A phenylalanine on a beta strand, with a methionine to one side and a glutamate to the other, marked the site on the BH1633 protein of Halalkalibacterium halodurans where a 63-residue minibinder was modelled. All structures here were predicted, and every verdict on binding was computed from them rather than measured.

Target sequence: MIAIGDTIYLEKTGEQGENEEAERYYCRLVDRLNQEMVIDVPIHEQTKKPSLFPEGTPFRAHFLGKDGAMYIFESTIKERRRETIPVLVFNDPGPEIYKRIQRRQDVRVSATVDCAIHPTENTAFTPFRATTVDISGGGCAIVLPNGRSLPGDGEIDIVLALHLQSSDMFFVEARCKIVRLHKRHEEALSRVSLQFISIEERHKEKIIRFCFERQLQDKQLLFDS

Starting binder: SINKQYIDKAFAIYELVATSKDKKIKKNSKKYLREYMKEKIKLLNPKSKKRLRQIVKDAEKIQ

Predicted structure:
Amino acid sequence: MIAIGDTIYLEKTGEQGENEEAERYYCRLVDRLNQEMVIDVPIHEQTKKPSLFPEGTPFRAHFLGKDGAMYIFESTIKERRRETIPVLVFNDPGPEIYKRIQRRQDVRVSATVDCAIHPTENTAFTPFRATTVDISGGGCAIVLPNGRSLPGDGEIDIVLALHLQSSDMFFVEARCKIVRLHKRHEEALSRVSLQFISIEERHKEKIIRFCFERQLQDKQLLFDS
Amino acid sequence: SINKQYIDKAFAIYELVATSKDKKIKKNSKKYLREYMKEKIKLLNPKSKKRLRQIVKDAEKIQ
Repeated sequence: MIAIGDTIYLEKTGEQGENEEAERYYCRLVDRLNQEMVIDVPIHEQTKKPSLFPEGTPFRAHFLGKDGAMYIFESTIKERRRETIPVLVFNDPGPEIYKRIQRRQDVRVSATVDCAIHPTENTAFTPFRATTVDISGGGCAIVLPNGRSLPGDGEIDIVLALHLQSSDMFFVEARCKIVRLHKRHEEALSRVSLQFISIEERHKEKIIRFCFERQLQDKQLLFDS
Repeated sequence: SINKQYIDKAFAIYELVATSKDKKIKKNSKKYLREYMKEKIKLLNPKSKKRLRQIVKDAEKIQ
């Protein structure tokens, strides 16, 4: 499921975690013994600095399994040790306790993502900026800016500016089919549903990762309830 | 044409730089435009090369 040397992501929980923005750390699994995991010193994803996880620090962990699913559990720092390197030890609750999230391409999340809309060889309009209202591995819905329109069908190209929790920004490109054009009322901005019909796998994986990060936030709420 | 398609995309990214309120998106969109130009400019005719260079230059001036 997880192997020595694999990456584990950590988020502090409890009052300390709630008082700060959701900060994510990463570490490596160094050893696994007697229902315990041993990790190296966690590194803050944004600052790249080692972080203090004192004994008794509660946290939420997740890792990518070999089956492609994400596994989530909670634990508490049990002790700090010096072996060949400084390490931290915590209880491993085991696979029966891990919460498993299947990576689903059709999961749609509400998200405001900046994007650039431009014509294909089969459509004609001046390129413009828009924002999404939702996104999935298979498509998105955008809001057209005032004074802009798109044809009711046809194809367009999109560049999505995805912001991940690690502060990394990725630009994802796709060709889209226009599926539906909709207004709630005459003065509302038009919404356009788009289906991805051509997208590189590496870009699709970034969208799926973005969607998983949003799902992970929802699962964190479930753990806290 | 291929030249028009490349210029249309560059201008679309320029609109992200010009109209986004997020400073991080502006900064990263400028970087994306620079890398896009580096990759595509040798595939363009002389007129389109000049247009692409101008789009990137104008984007760099936006704060």

In the starting model, the binder's second helix lay against that trio, the target's M169, F171 and E173. Its first helix crossed the strand carrying A116 and H118 and reached the loop around P127. Residues numbered above 100 here all belong to the target, and all mutations were in the binder. Each variant was compared with the reference, the best design up to that point, beginning with the starting binder.

Y32W, in the second helix, was predicted to weaken binding sharply. The tyrosine had rested against the target's F171 and hydrogen-bonded to E173, whereas the tryptophan variant could not be placed reliably. Tryptophan is also aromatic, but its larger ring and missing hydroxyl may have kept it from satisfying both partners.

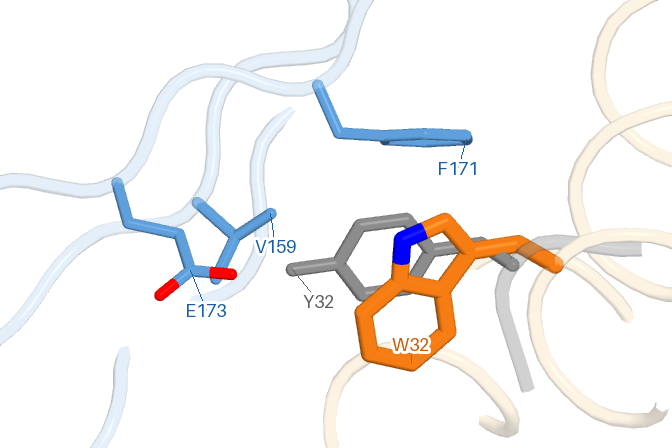
Y32W, with the old side chain in gray, the new one in orange, and the target's V159, F171 and E173 in blue. Only one of the repeated predictions is pictured each time, with dashes for its possible hydrogen bonds; a bond that most other predictions lack is treated as absent in the text.

N28R, one turn earlier in that helix, was predicted to be highly advantageous and became the reference. Arginine touched the target's M169 and F171, just as asparagine had. Its longer chain plausibly covered those nonpolar side chains better, but the contacts alone did not explain so large a gain, especially as the binder's F11 lost touch with T126 and its I13 with V159.

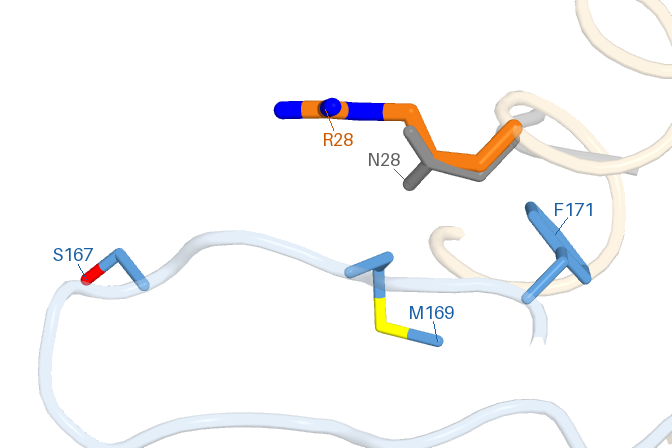
N28R beside the target's S167, M169 and F171.

With R28 carried forward, I25A in the second helix was predicted to be severely damaging. The reference's isoleucine sat against the target's D114, A161 and M169, and with alanine no dependable binding arrangement emerged. A lone methyl group was probably too small to fill that space.

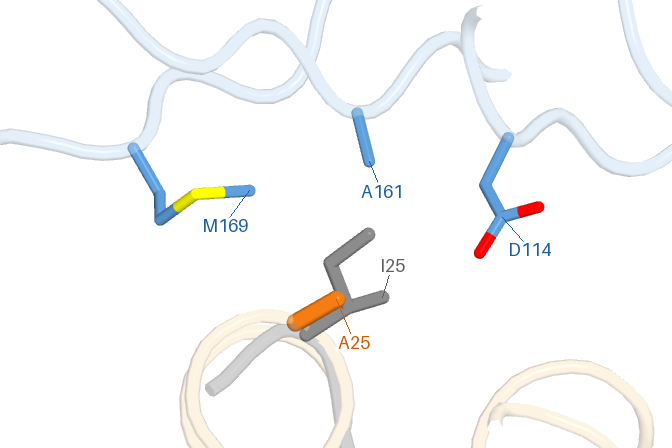
I25A superimposed on the earlier design's pose, with the target's D114, A161 and M169.

A large loss of binding was also predicted for I25R. Isoleucine's contacts gave way to an uncertain placement of the binder. Although the target's acidic D114 might seem a natural partner for arginine, a long, charged side chain probably fitted poorly beside nonpolar A161 and M169.

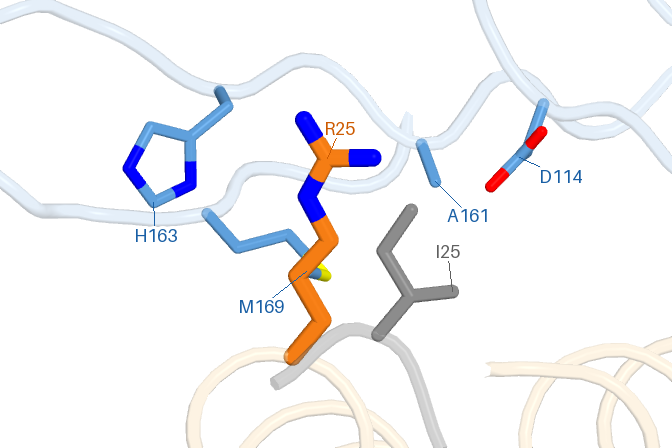
I25R among the target's D114, A161, H163 and M169.

I25V was predicted to strengthen binding, and it joined N28R in the new reference. Valine kept isoleucine's contacts with the target's D114, A161 and M169. Over on the first helix, the binder's D8 gained contact with P127, F11 with T126, and A12 with A116. Trimming one carbon while keeping a branched, nonpolar shape may have let both helices settle more closely.

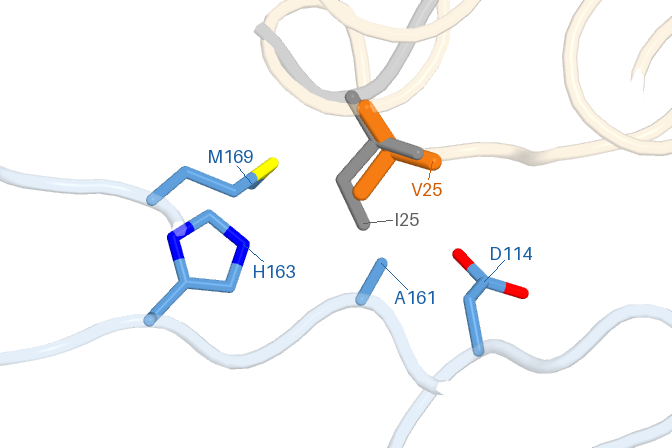
I25V and the surrounding target residues D114, A161, H163 and M169.

In the first helix, E15D was predicted to be very damaging. Glutamate had lain against the target's F128, while the aspartate variant yielded no trustworthy complex. Since the charge was unchanged, the likelier causes were aspartate's shorter reach and its weaker tendency to form a helix.

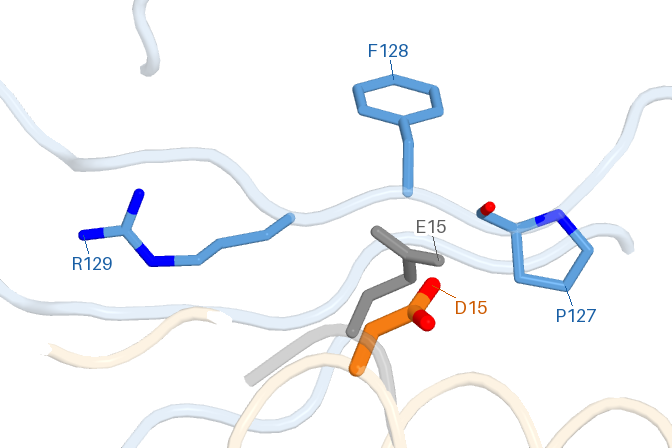
E15D near the target's P127, F128 and R129.

Y32E was predicted to weaken binding greatly. In place of tyrosine's contact with the target's F171 and its hydrogen bond to E173, the model offered only a doubtful fit. Glutamate removed the ring and would have put a negative charge near E173. Together with Y32W, this suggested a need for tyrosine's particular combination of ring and hydroxyl.

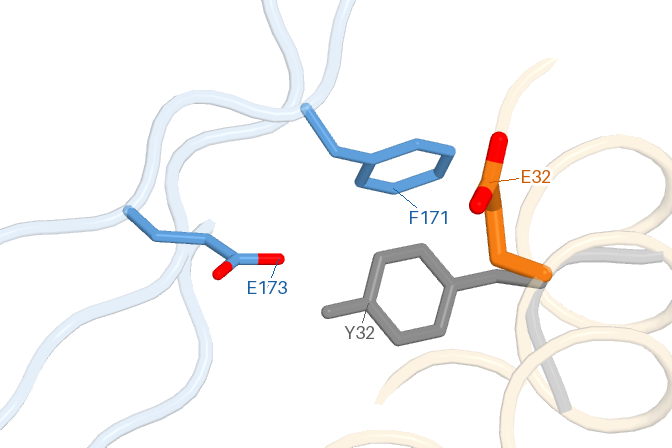
Y32E laid over the earlier design's pose, with the target's F171 and E173.

S20N, in the loop between the two helices, was predicted to be strongly damaging. Yet asparagine hydrogen-bonded to the target's D114, as serine had, and even added contact with R129. The losses lay along the first helix, where the binder's D8, A12 and I13 parted from P127, A116 and V159, respectively. The larger residue may have kept its hydrogen bond at the price of shifting that helix.

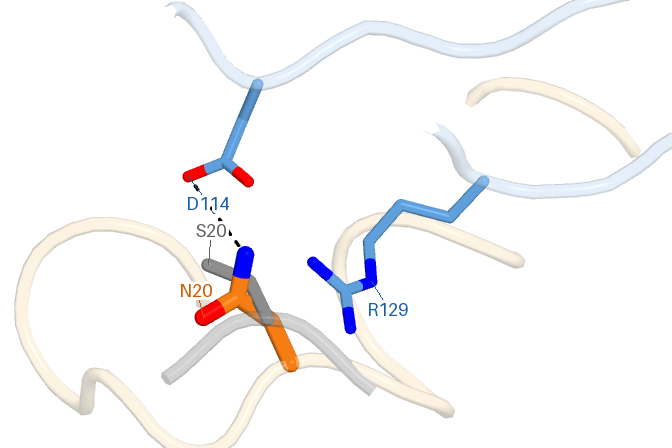
S20N alongside the target's D114 and R129.

F11A, in the first helix, was predicted to be tolerated, with little change in binding, so the reference stayed as it was. Phenylalanine had touched the target's T126 and P127. Alanine reached only P127, while the binder's E15 picked up contact with R129. Despite its place at the interface, the large ring apparently contributed little.

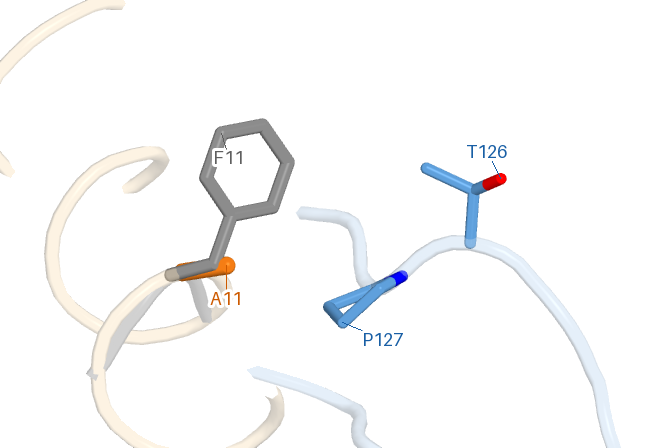
F11A next to the target's T126 and P127.

For V25H, the prediction was much weaker binding. Valine had nestled among the target's D114, A161 and M169, but the histidine variant found no convincing position. A flat, polar ring presumably suited this spot poorly, consistent with a preference for a medium-sized, branched hydrocarbon across all the residues tried here.

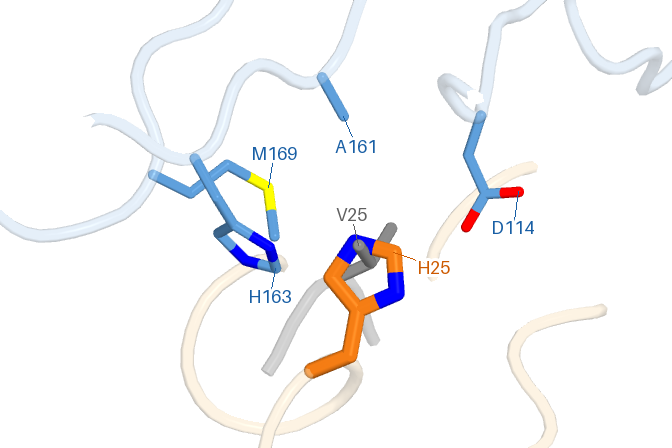
V25H with the target's D114, A161, H163 and M169.

The loop mutation K21H was predicted to be neutral and was not carried forward. Both lysine and histidine merely grazed the target's R129, which probably explained the indifference. Elsewhere, the binder's T19 gained a hydrogen bond to R129 and its S29 met F171, while A12 lost contact with A116 and I13 with V159.

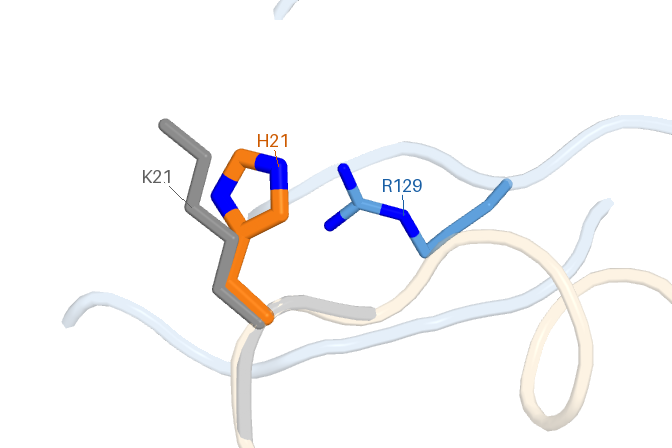
K21H near the target's R129.

Binding was predicted to weaken markedly with K9S, in the first helix. Lysine had run alongside the target's H118 and formed a salt bridge with E173, and without it the binder's placement became unreliable. Serine is short and uncharged, so it could probably do neither job, although this variant did not show which mattered more.

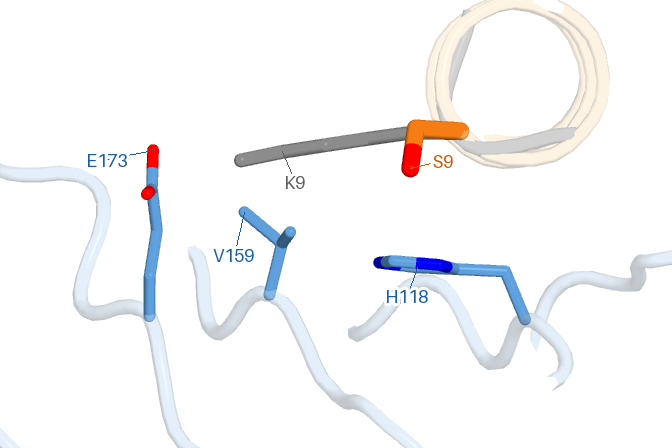
K9S superimposed on the earlier design's pose, with the target's H118, V159 and E173.

F11R was predicted to be tolerated, ranking about level with the reference without replacing it. Arginine kept phenylalanine's contact with the target's P127 but not T126. Meanwhile the binder's S29 gained contact with F171, and I13 moved off V159. With small, aromatic and charged residues all faring alike, position 11 looked like a permissive edge of the interface.

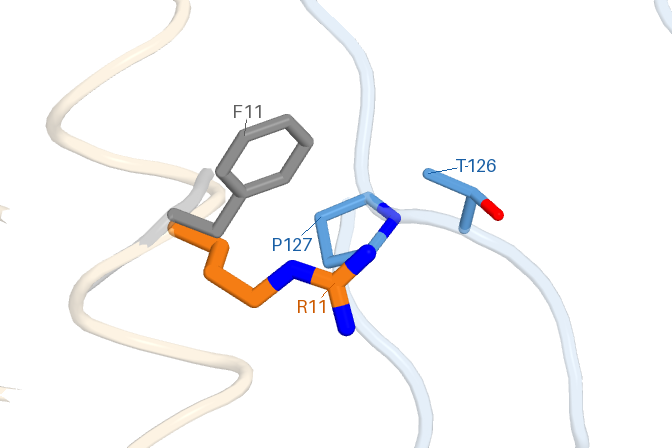
F11R beside the target's T126 and P127.

L16I, in the first helix, was predicted to be highly damaging. Leucine had spanned the target's D114, C115, A116 and R129. Isoleucine kept only C115 and added F171. Farther away, the binder's F11 left T126, D22 lost its hydrogen bond to H163, and K24 lost contact with that same histidine. The two side chains are isomers, so moving the branch closer to the backbone appeared sufficient to disturb how the binder sat.

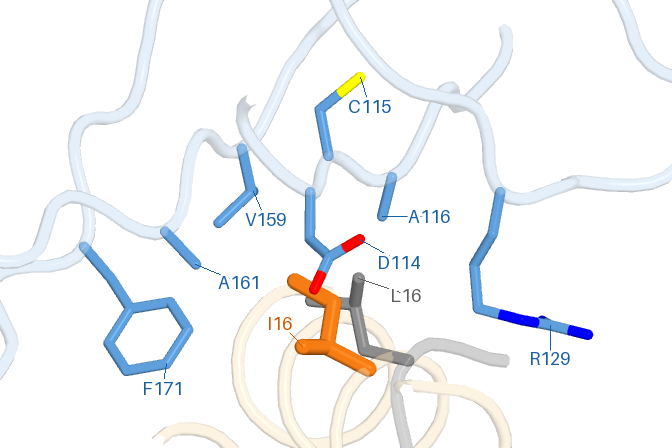
L16I amid the target's D114, C115, A116, R129, V159, A161 and F171.

Q5F, near the start of the first helix, was predicted to leave binding essentially unchanged and was not kept. Glutamine had touched the target's E121, and phenylalanine extended that contact to H118 and T120. These largely polar neighbors may have offered little reward for a hydrophobic ring.

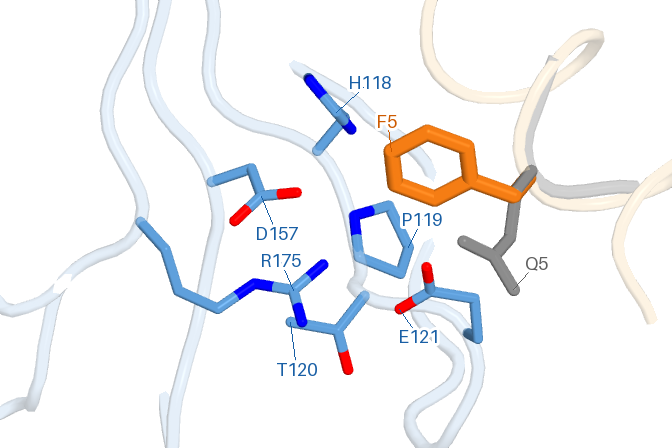
Q5F with the target's H118, P119, T120, E121, D157 and R175.

The best design overall combined N28R and I25V. It was predicted to bind far better than the starting binder, and its interface was modelled with confidence. In that model, R28 both lay against the target's M169 and F171 and hydrogen-bonded to the M169 backbone, a possible further reason for arginine's advantage.

Final binder: SINKQYIDKAFAIYELVATSKDKKVKKRSKKYLREYMKEKIKLLNPKSKKRLRQIVKDAEKIQ

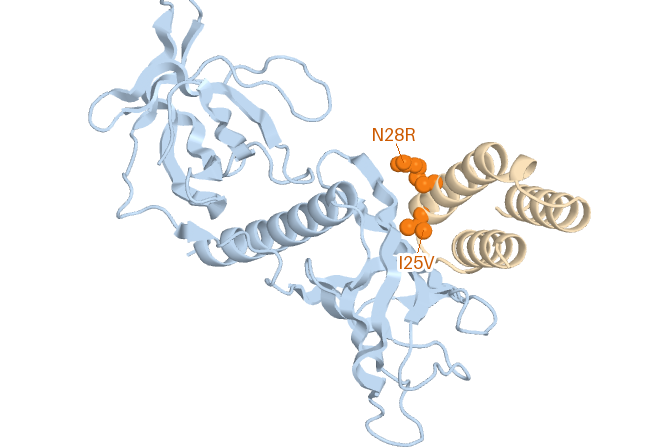
The whole final complex, with the target in pale blue, the binder in pale orange, and the side chains changed by I25V and N28R as orange spheres.

For this target, the predictions favored two helices fitted closely against the strands. At the center, they preferred leucine at binder position 16 and a branched, nonpolar residue at 25, with valine ahead of isoleucine. Around the target's M169, F171 and E173, they favored a long arginine at 28, tyrosine's ring and hydroxyl at 32, and a salt-bridging lysine at 9. Glutamate at 15 suited the reach to F128, and a small serine at 20 suited the hydrogen bond to D114.

Binder positions 5, 11 and 21 accepted the mutations tried without improving. The predictions argued against a tiny, charged or bulky polar residue at 25, tryptophan or glutamate at 32, and a short, neutral side chain at 9. They also disfavored the seemingly conservative swaps at 15, 16 and 20, where length and branching appeared to matter more than chemical resemblance.